# Designing a minibinder against a nitrite reductase small subunit

An acidic protein surface poses a chemical problem: its carboxylates are well solvated, and a partner that covers them must compensate for the water it displaces. At this site, glutamates lay beside aromatic rings, prolines and exposed loop backbone, so one binder face had to meet several kinds of chemistry.

The target was a Methylacidiphilaceae protein annotated as a nitrite reductase (NADH) small subunit/3-phenylpropionate/trans-cinnamate dioxygenase ferredoxin subunit, and its partner was a 67-residue minibinder. Nothing was assayed; every structure and every effect on binding was a model's prediction.

Target sequence: MAKFKCPFKASEIPEGGAKCIELEGKKIAIFCYKGAYYALDDTCPHEGGPLSEGFLEEGEVECPWHGARFSLKTGEVLCGPATKGVTAYHCQKIGEDLEVEI

Starting binder: FNKKRYERLKKTILRMFAYARRKFGINDVSYENIRKLTRKLLKDQGYDQEKEIELMIKELHEELKNQ

Co-folded model of the target and the binder:
């Protein structure tokens, strides 16, 4: 497992927002929810919708294309139409920086 | 009748309309378009209660027209 520093500061992600980055050939969505930071694969496994553009509620992200929901903590699929989850990466704020483990 | 599921699905559809407006500038809130998209999403989600589907369409149309 390797640690990577995001190319943006934690403050650039407002509460309830997200940013999409590419790390090691993977599109990763970084979310800020209730003061904590979470990292998931950005691509919804249903039809490829961008989770970084989705909606955050109840510790979940809802894909904006068809409403599939995933746990921010685990990436587990919680509501269809997606039938499988996404990878969740450990993400933490260190000072003003964000670190993701891949 | 599962009110929590009903309200969550209605919220999902409202969010889809908001996303289309924000991302693409699309604001087709005609009754026909709302009915078409609502029925497709609900059937894809396994929601098949026709009376509840028609009620949701009417509620969505009212809410989206008044925005």
């Amino acid at each position: 497992m390797a640690k990577f520093k995001c190319p943006f500061k934690a403050s650039e992600i407002p509460e309830g927002g997200a940013k999409c980055i590419e790390l090691e050939g993977k599109k990763i969505a970084i979310f800020c929810y209730k003061g904590a930071y979470y990292a998931l694969d950005d691509t919804c496994p249903h039809e490829g919708g961008p989770l970084s553009e989705g909606f955050l509620e109840e510790g979940e992200v809802e894909c904006p294309w068809h409403g599939a929901r995933f746990s921010l903590k685990t990436g587990e699929v919680l509501c269809g139409p997606a039938t499988k989850g996404v990878t969740a990466y450990h993400c933490q704020k260190i000072g003003e920086d964000l670190e993701v483990e891949i | 009748f599962n009110k929590k599921r009903y309200e969550r699905l209605k919220k999902t559809i409202l969010r889809m309309f908001a996303y289309a407006r924000r991302k693409f500038g699309i604001n087709d809130v005609s009754y026909e378009n709302i009915r078409k998209l609502t029925r497709k999403l609900l059937k894809d989600q396994g929601y098949d209660q026709e009376k509840e589907i028609e009620l949701m369409i009417k509620e969505l149309h009212e809410e989206l027209k008044n925005q």

Initially, the binder's first helix supplied most of the interface. K11 formed a salt bridge with target E57, R15 with E57 and E62, and K23 with E53. T12 hydrogen-bonded to target E62, and Y19 to E53. R15 also rested against target F55, Y19 against P64, and R8 against the like-charged R69. From the second helix, Q45 hydrogen-bonded to the target backbone at H66 and G80.

Every residue mentioned with a number of 50 or higher belongs to the target, and the rest belong to the binder. Each variant was made from, and compared with, the best design so far, called the working design.

## 1. Y19R

Y19R was flagged for a possible loss of predicted affinity. The tyrosine had hydrogen-bonded to target E53 while lying against P64. With arginine, no reliable binding arrangement emerged. Arginine can pair with glutamate, but charge apparently could not replace the fit of the phenol ring. The starting binder remained the working design.

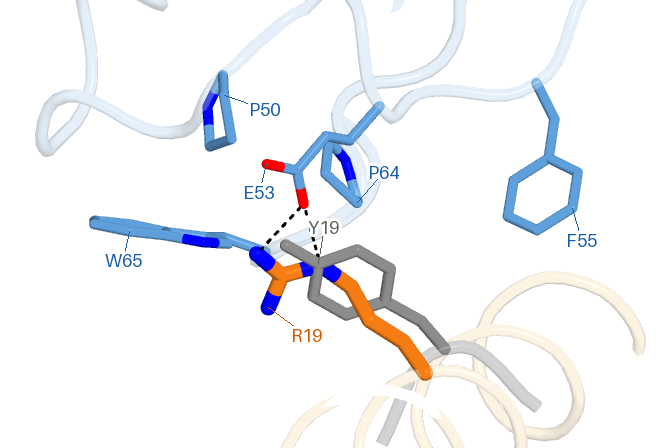
Y19R is shown near target E53, F55, P64 and W65, with the old side chain gray, the new one orange and target residues blue. Each close-up shows one of several predicted models, with close polar atoms joined by dashes; a bond that most other predictions lack is treated as absent in the text.

## 2. K11R+D48Y

The binder was changed by K11R+D48Y, and predicted binding improved. R11 preserved the salt bridge to target E57, while loop position 48 made no lasting target contact as either residue. Elsewhere, M16 settled against target H66, and Q45 gained contact with C79 but lost its hydrogen bond to the H66 backbone.

Arginine offers a carboxylate more hydrogen-bond donors than lysine does, and removing an aspartate may reduce repulsion from an acidic target. Neither substitution could be credited separately, and both were carried forward.

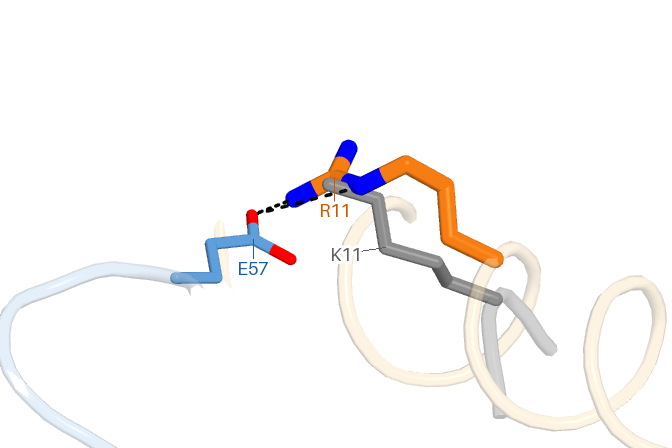
K11R is shown with target E57.

## 3. R15E

In the computational screen, R15E was predicted to weaken binding greatly. The arginine had lain against target F55 and bridged E57 and E62, all on strands. The variant could not be placed with confidence, plausibly because it introduced a negative charge between carboxylates. R15 was retained.

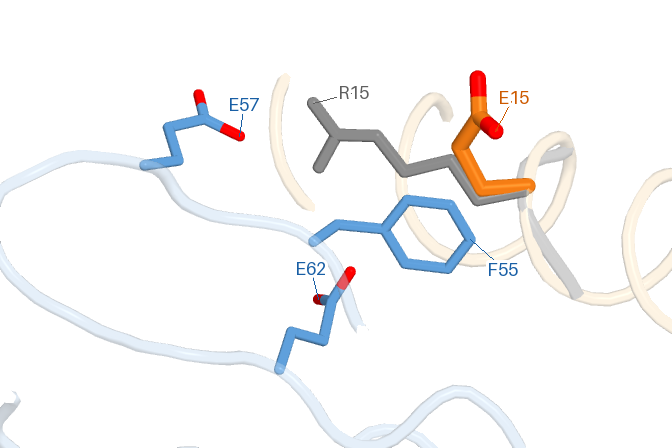
R15E is shown with target F55, E57 and E62, the variant laid onto the earlier design's pose.

## 4. L41F

With L41F, the complex was predicted to form more readily. This second-helix leucine had only grazed target H66, and phenylalanine brushed both H66 and G67. Binder R8 also gained a salt bridge to E62. A larger side chain may have filled the space beside the target's loop better, although such light contacts offered only a partial explanation. F41 joined the working design.

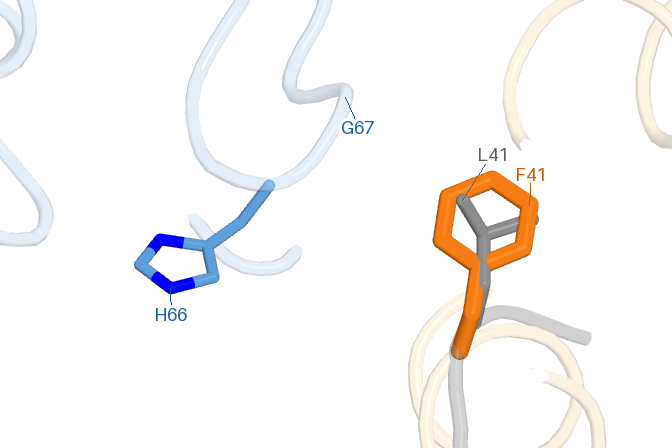
L41F is shown beside target H66 and G67.

## 5. D44N

D44N was flagged for a possible gain in predicted affinity. The second-helix aspartate had scarcely reached target P81, whereas asparagine packed against it. A neutral amide is cheaper to desolvate than a carboxylate, which probably suited the nonpolar proline ring.

Contacts also appeared between R8 and target E58, M16 and F55, and F41 and G67, while the R8–E57 and R15–E62 salt bridges disappeared. The working design now carried K11R+L41F+D44N+D48Y.

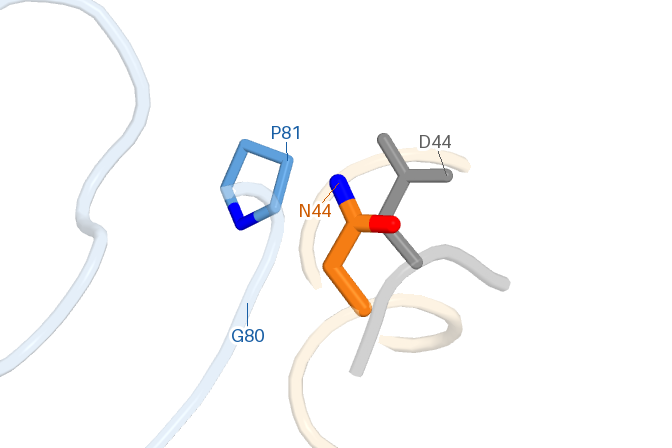
D44N is shown beside target G80 and P81.

## 6. G46F

G46F brought a large impairment of predicted binding. Neither residue at this loop position held a contact with the target. However, R8 lost its packing on target E58 and its salt bridges to E60 and E62. R15 regained E62 but approached the positive R69, and M16 met W65.

Glycine permits backbone conformations that are costly for phenylalanine, so a strained loop may have shifted the interface indirectly. G46 stayed.

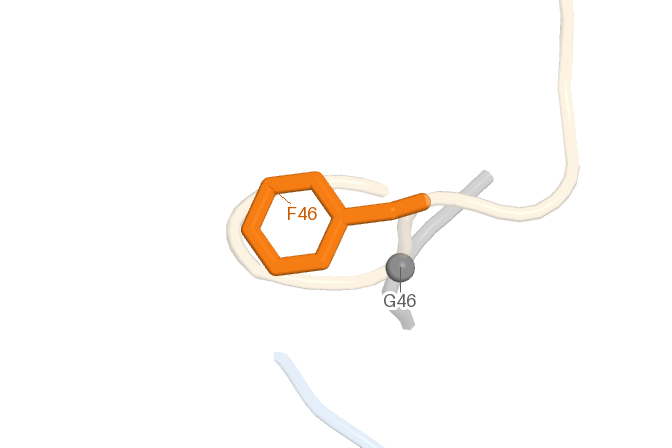
G46F is shown with the old binder laid onto the new pose and no target residue near enough to draw.

## 7. R8Q

R8Q was predicted to weaken binding sharply. In the working design, R8 lay against target E57 and E58 and formed salt bridges with E58, E60 and E62, despite the nearby R69. Glutamine merely skimmed E58 and R69. The M16–F55, F41–G67 and N44–P81 contacts were lost too, although R15 recovered E62.

Attraction to the glutamate cluster apparently outweighed repulsion from R69, and a shorter, neutral amide could not supply it. R8 was kept.

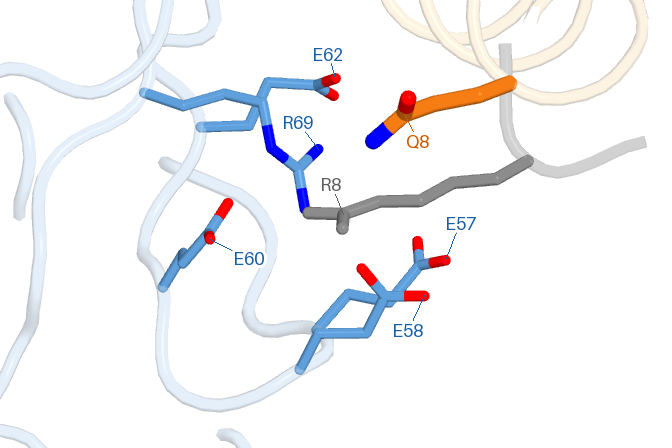
R8Q is shown among target E57, E58, E60, E62 and R69.

## 8. R8N+K23Y

With R8N+K23Y, the complex was expected to form far less readily. The pair removed positive charges from opposite ends of the first helix, one facing the target's glutamate cluster and the other paired with E53. No dependable bound structure was obtained. Losing both electrostatic anchors was a plausible cause, but their shares could not be separated. Neither substitution was kept.

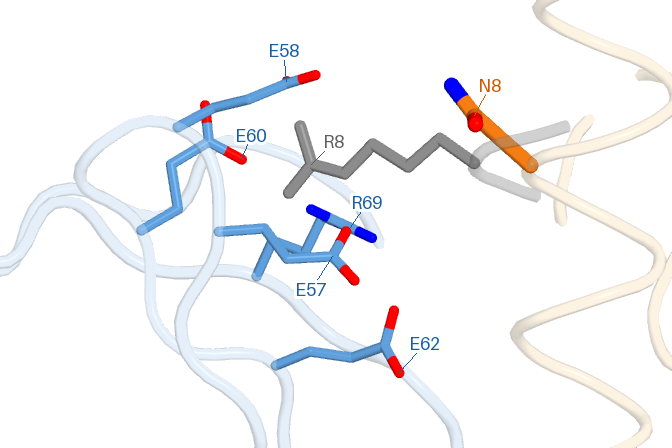
R8N is shown among target E57, E58, E60, E62 and R69.

## 9. F24D

F24D was flagged for a possible drop in modelled affinity. This first-helix phenylalanine had made only glancing contact with target W65, and aspartate made no persistent target contact. That small change explained little. Adding negative charge near an acidic target, or disturbing the binder's own packing, may have contributed. F24 remained.

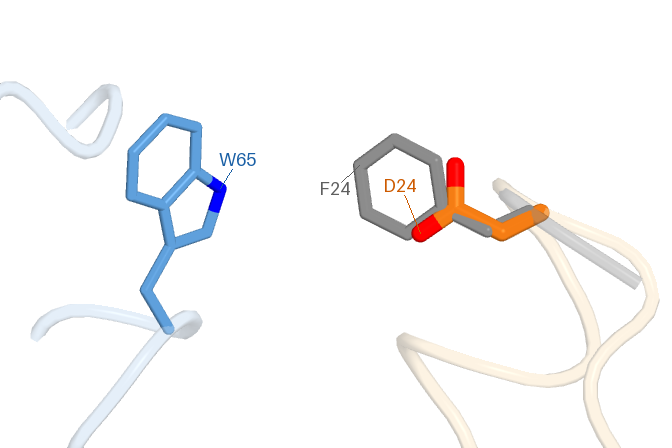
F24D is shown near target W65.

## 10. N44E

The binder was changed by N44E, and computed binding was impaired. Asparagine had rested on target P81, which glutamate hardly touched. The M16–F55 and F41–G67 contacts also vanished, while the R15–E62 salt bridge returned. Both acidic residues tried here thus fared worse than asparagine, suggesting that a carboxylate was poorly suited to the proline. N44 was retained.

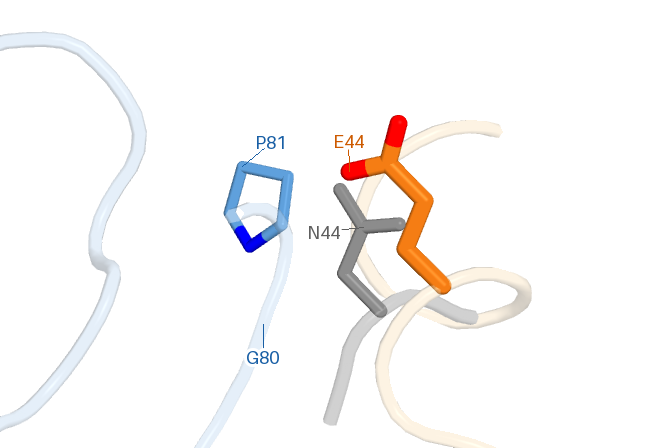
N44E is shown beside target G80 and P81.

## 11. R8L+M16L

In the screen, R8L+M16L was predicted to weaken binding greatly. L8 kept none of arginine's contacts with the target glutamates. In the middle of the first helix, L16 maintained contact with target H66 and exchanged F55 for P64. Elsewhere, N44 left P81, and R15 regained E62 while nearing R69.

The lost salt bridges were the likelier cause, given R8Q, but this variant alone could not establish that. The pair was discarded.

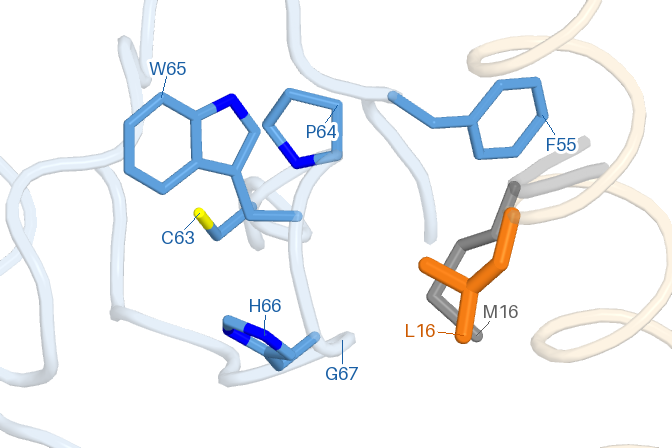
M16L is shown with target F55, P64, H66 and their neighbours.

## 12. R11L+Y19F

With R11L+Y19F, the modelled complex formed far less readily. Leucine removed the charge that had paired with target E57, and phenylalanine removed the hydroxyl that had bonded to E53. The binder's placement became too uncertain to describe new contacts. Either loss could have left a carboxylate without its partner, so neither substitution could be singled out. The working design was unchanged.

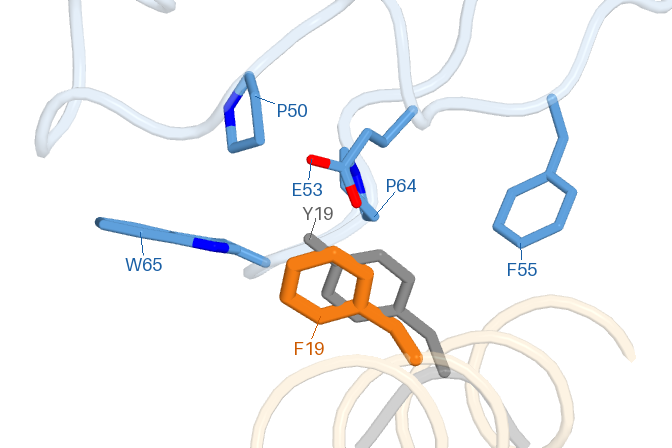
Y19F is shown near target E53, F55, P64 and W65.

## 13. T12S

T12S was flagged for a possible loss of computed affinity. Serine preserved this first-helix position's hydrogen bond to target E62 but lacked threonine's packing against it. The R8–E62 salt bridge and M16–F55 contact also disappeared, although R15 paired with E62 again. Threonine's methyl group therefore seemed to contribute a fit that the hydroxyl alone could not. T12 stayed.

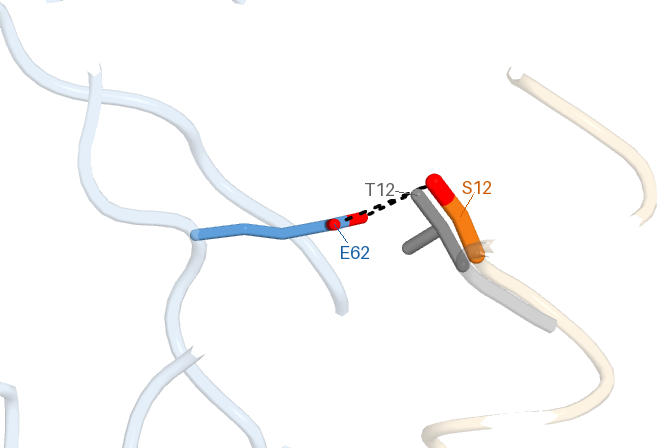
T12S is shown with target E62.

## 14. Y19W

Y19W impaired predicted binding. Tryptophan still hydrogen-bonded to target E53 and lay against P64 and W65, but its remaining packing moved from E53 to F55. On the second helix, F41 shifted from target G67 to H66, and N44 lost its packing on P81.

The bulkier ring may have displaced the binder. Together with Y19R, this suggested that shape mattered here as well as hydrogen bonding. Y19 was kept.

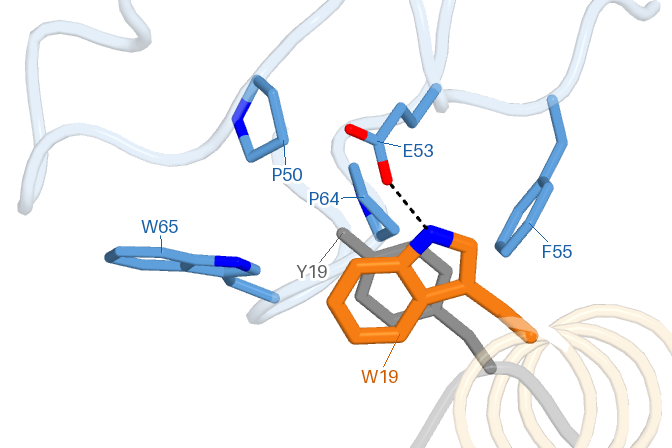
Y19W is shown near target E53, F55, P64 and W65.

## 15. K23N

K23N was predicted to weaken binding severely. Lysine had formed a salt bridge with E53 on a target helix, which the shorter, neutral asparagine scarcely reached. M16 also lost contact with F55, and the regained R8–E57 and R15–E62 salt bridges did not compensate. This end of the first helix appeared to need reach, positive charge or both. K23 was retained.

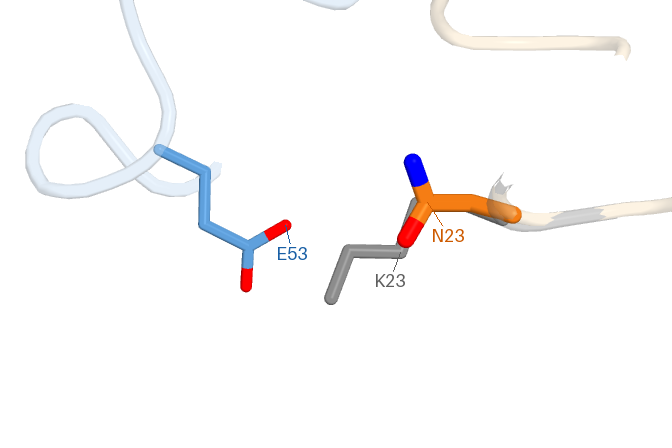
K23N is shown with target E53.

## 16. M16R

With M16R, the complex was predicted to form far less readily. Methionine had nestled against target F55 and H66, whereas arginine hydrogen-bonded to the W65 backbone. Y19 also gained a hydrogen bond to W65, but the R8–E62, F41–G67 and N44–P81 interactions were lost.

Placing a charge in this aromatic patch probably cost more than the new hydrogen bonds returned, even on an acidic target. M16 stayed.

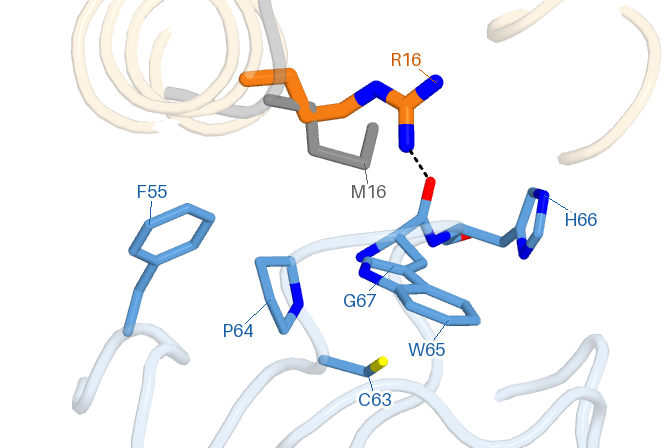
M16R is shown with target F55, W65, H66 and their neighbours.

## 17. M16L

M16L was flagged as possibly neutral, with predicted affinity about the same. Leucine preserved the packing on target F55 and H66 and added P64 and G67, while F41 lost its packing on G67. Position 16 thus seemed to accept either nonpolar side chain. The result also pointed to R8L as the main liability in R8L+M16L. With no clear gain, the working design kept methionine.

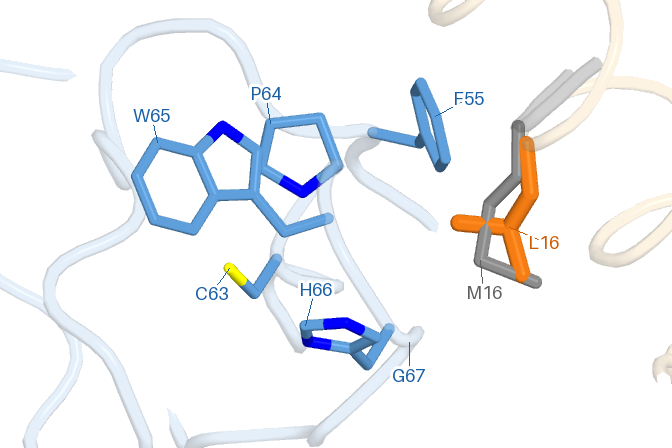
M16L is shown with target F55, P64, H66 and G67.

## The resulting design

The best design overall came from variant 5 and carried K11R+L41F+D44N+D48Y. It was predicted to bind far better than the starting binder, and its interface was modelled with confidence.

Final binder: FNKKRYERLKRTILRMFAYARRKFGINDVSYENIRKLTRKFLKNQGYYQEKEIELMIKELHEELKNQ

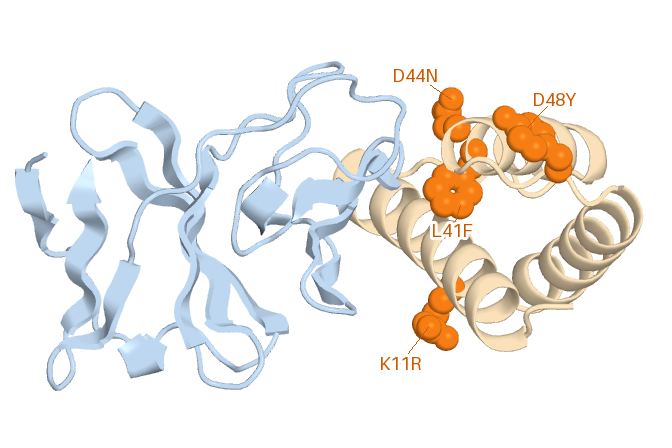
The whole final complex is shown with the target pale blue, the binder pale orange and the side chains that differ from the start as orange spheres.

## What this target wants from a binder

The predictions favored a first helix that presented long, positive side chains to the target's glutamates: R8 toward E58, E60 and E62, R11 and R15 toward E57, and K23 toward E53. Between these, they favored threonine at position 12 against target E62, a nonpolar methionine or leucine at 16 against F55 and H66, and tyrosine at 19 to bond with E53 while fitting against P64 and W65.

On the second helix, they favored phenylalanine at 41 beside target G67 and neutral asparagine at 44 against P81. Q45 bonded to the target backbone, although it was never varied. The benefit of R11 and Y48 was seen only for the pair.

The predictions disfavored removing the positive charge at binder position 8 or 23, reversing it at 15, placing arginine at 16 or 19, enlarging the ring at 19, and putting an acid at 24 or 44. They also disfavored replacing the loop glycine at 46 with bulky phenylalanine, even though neither held a contact with the target.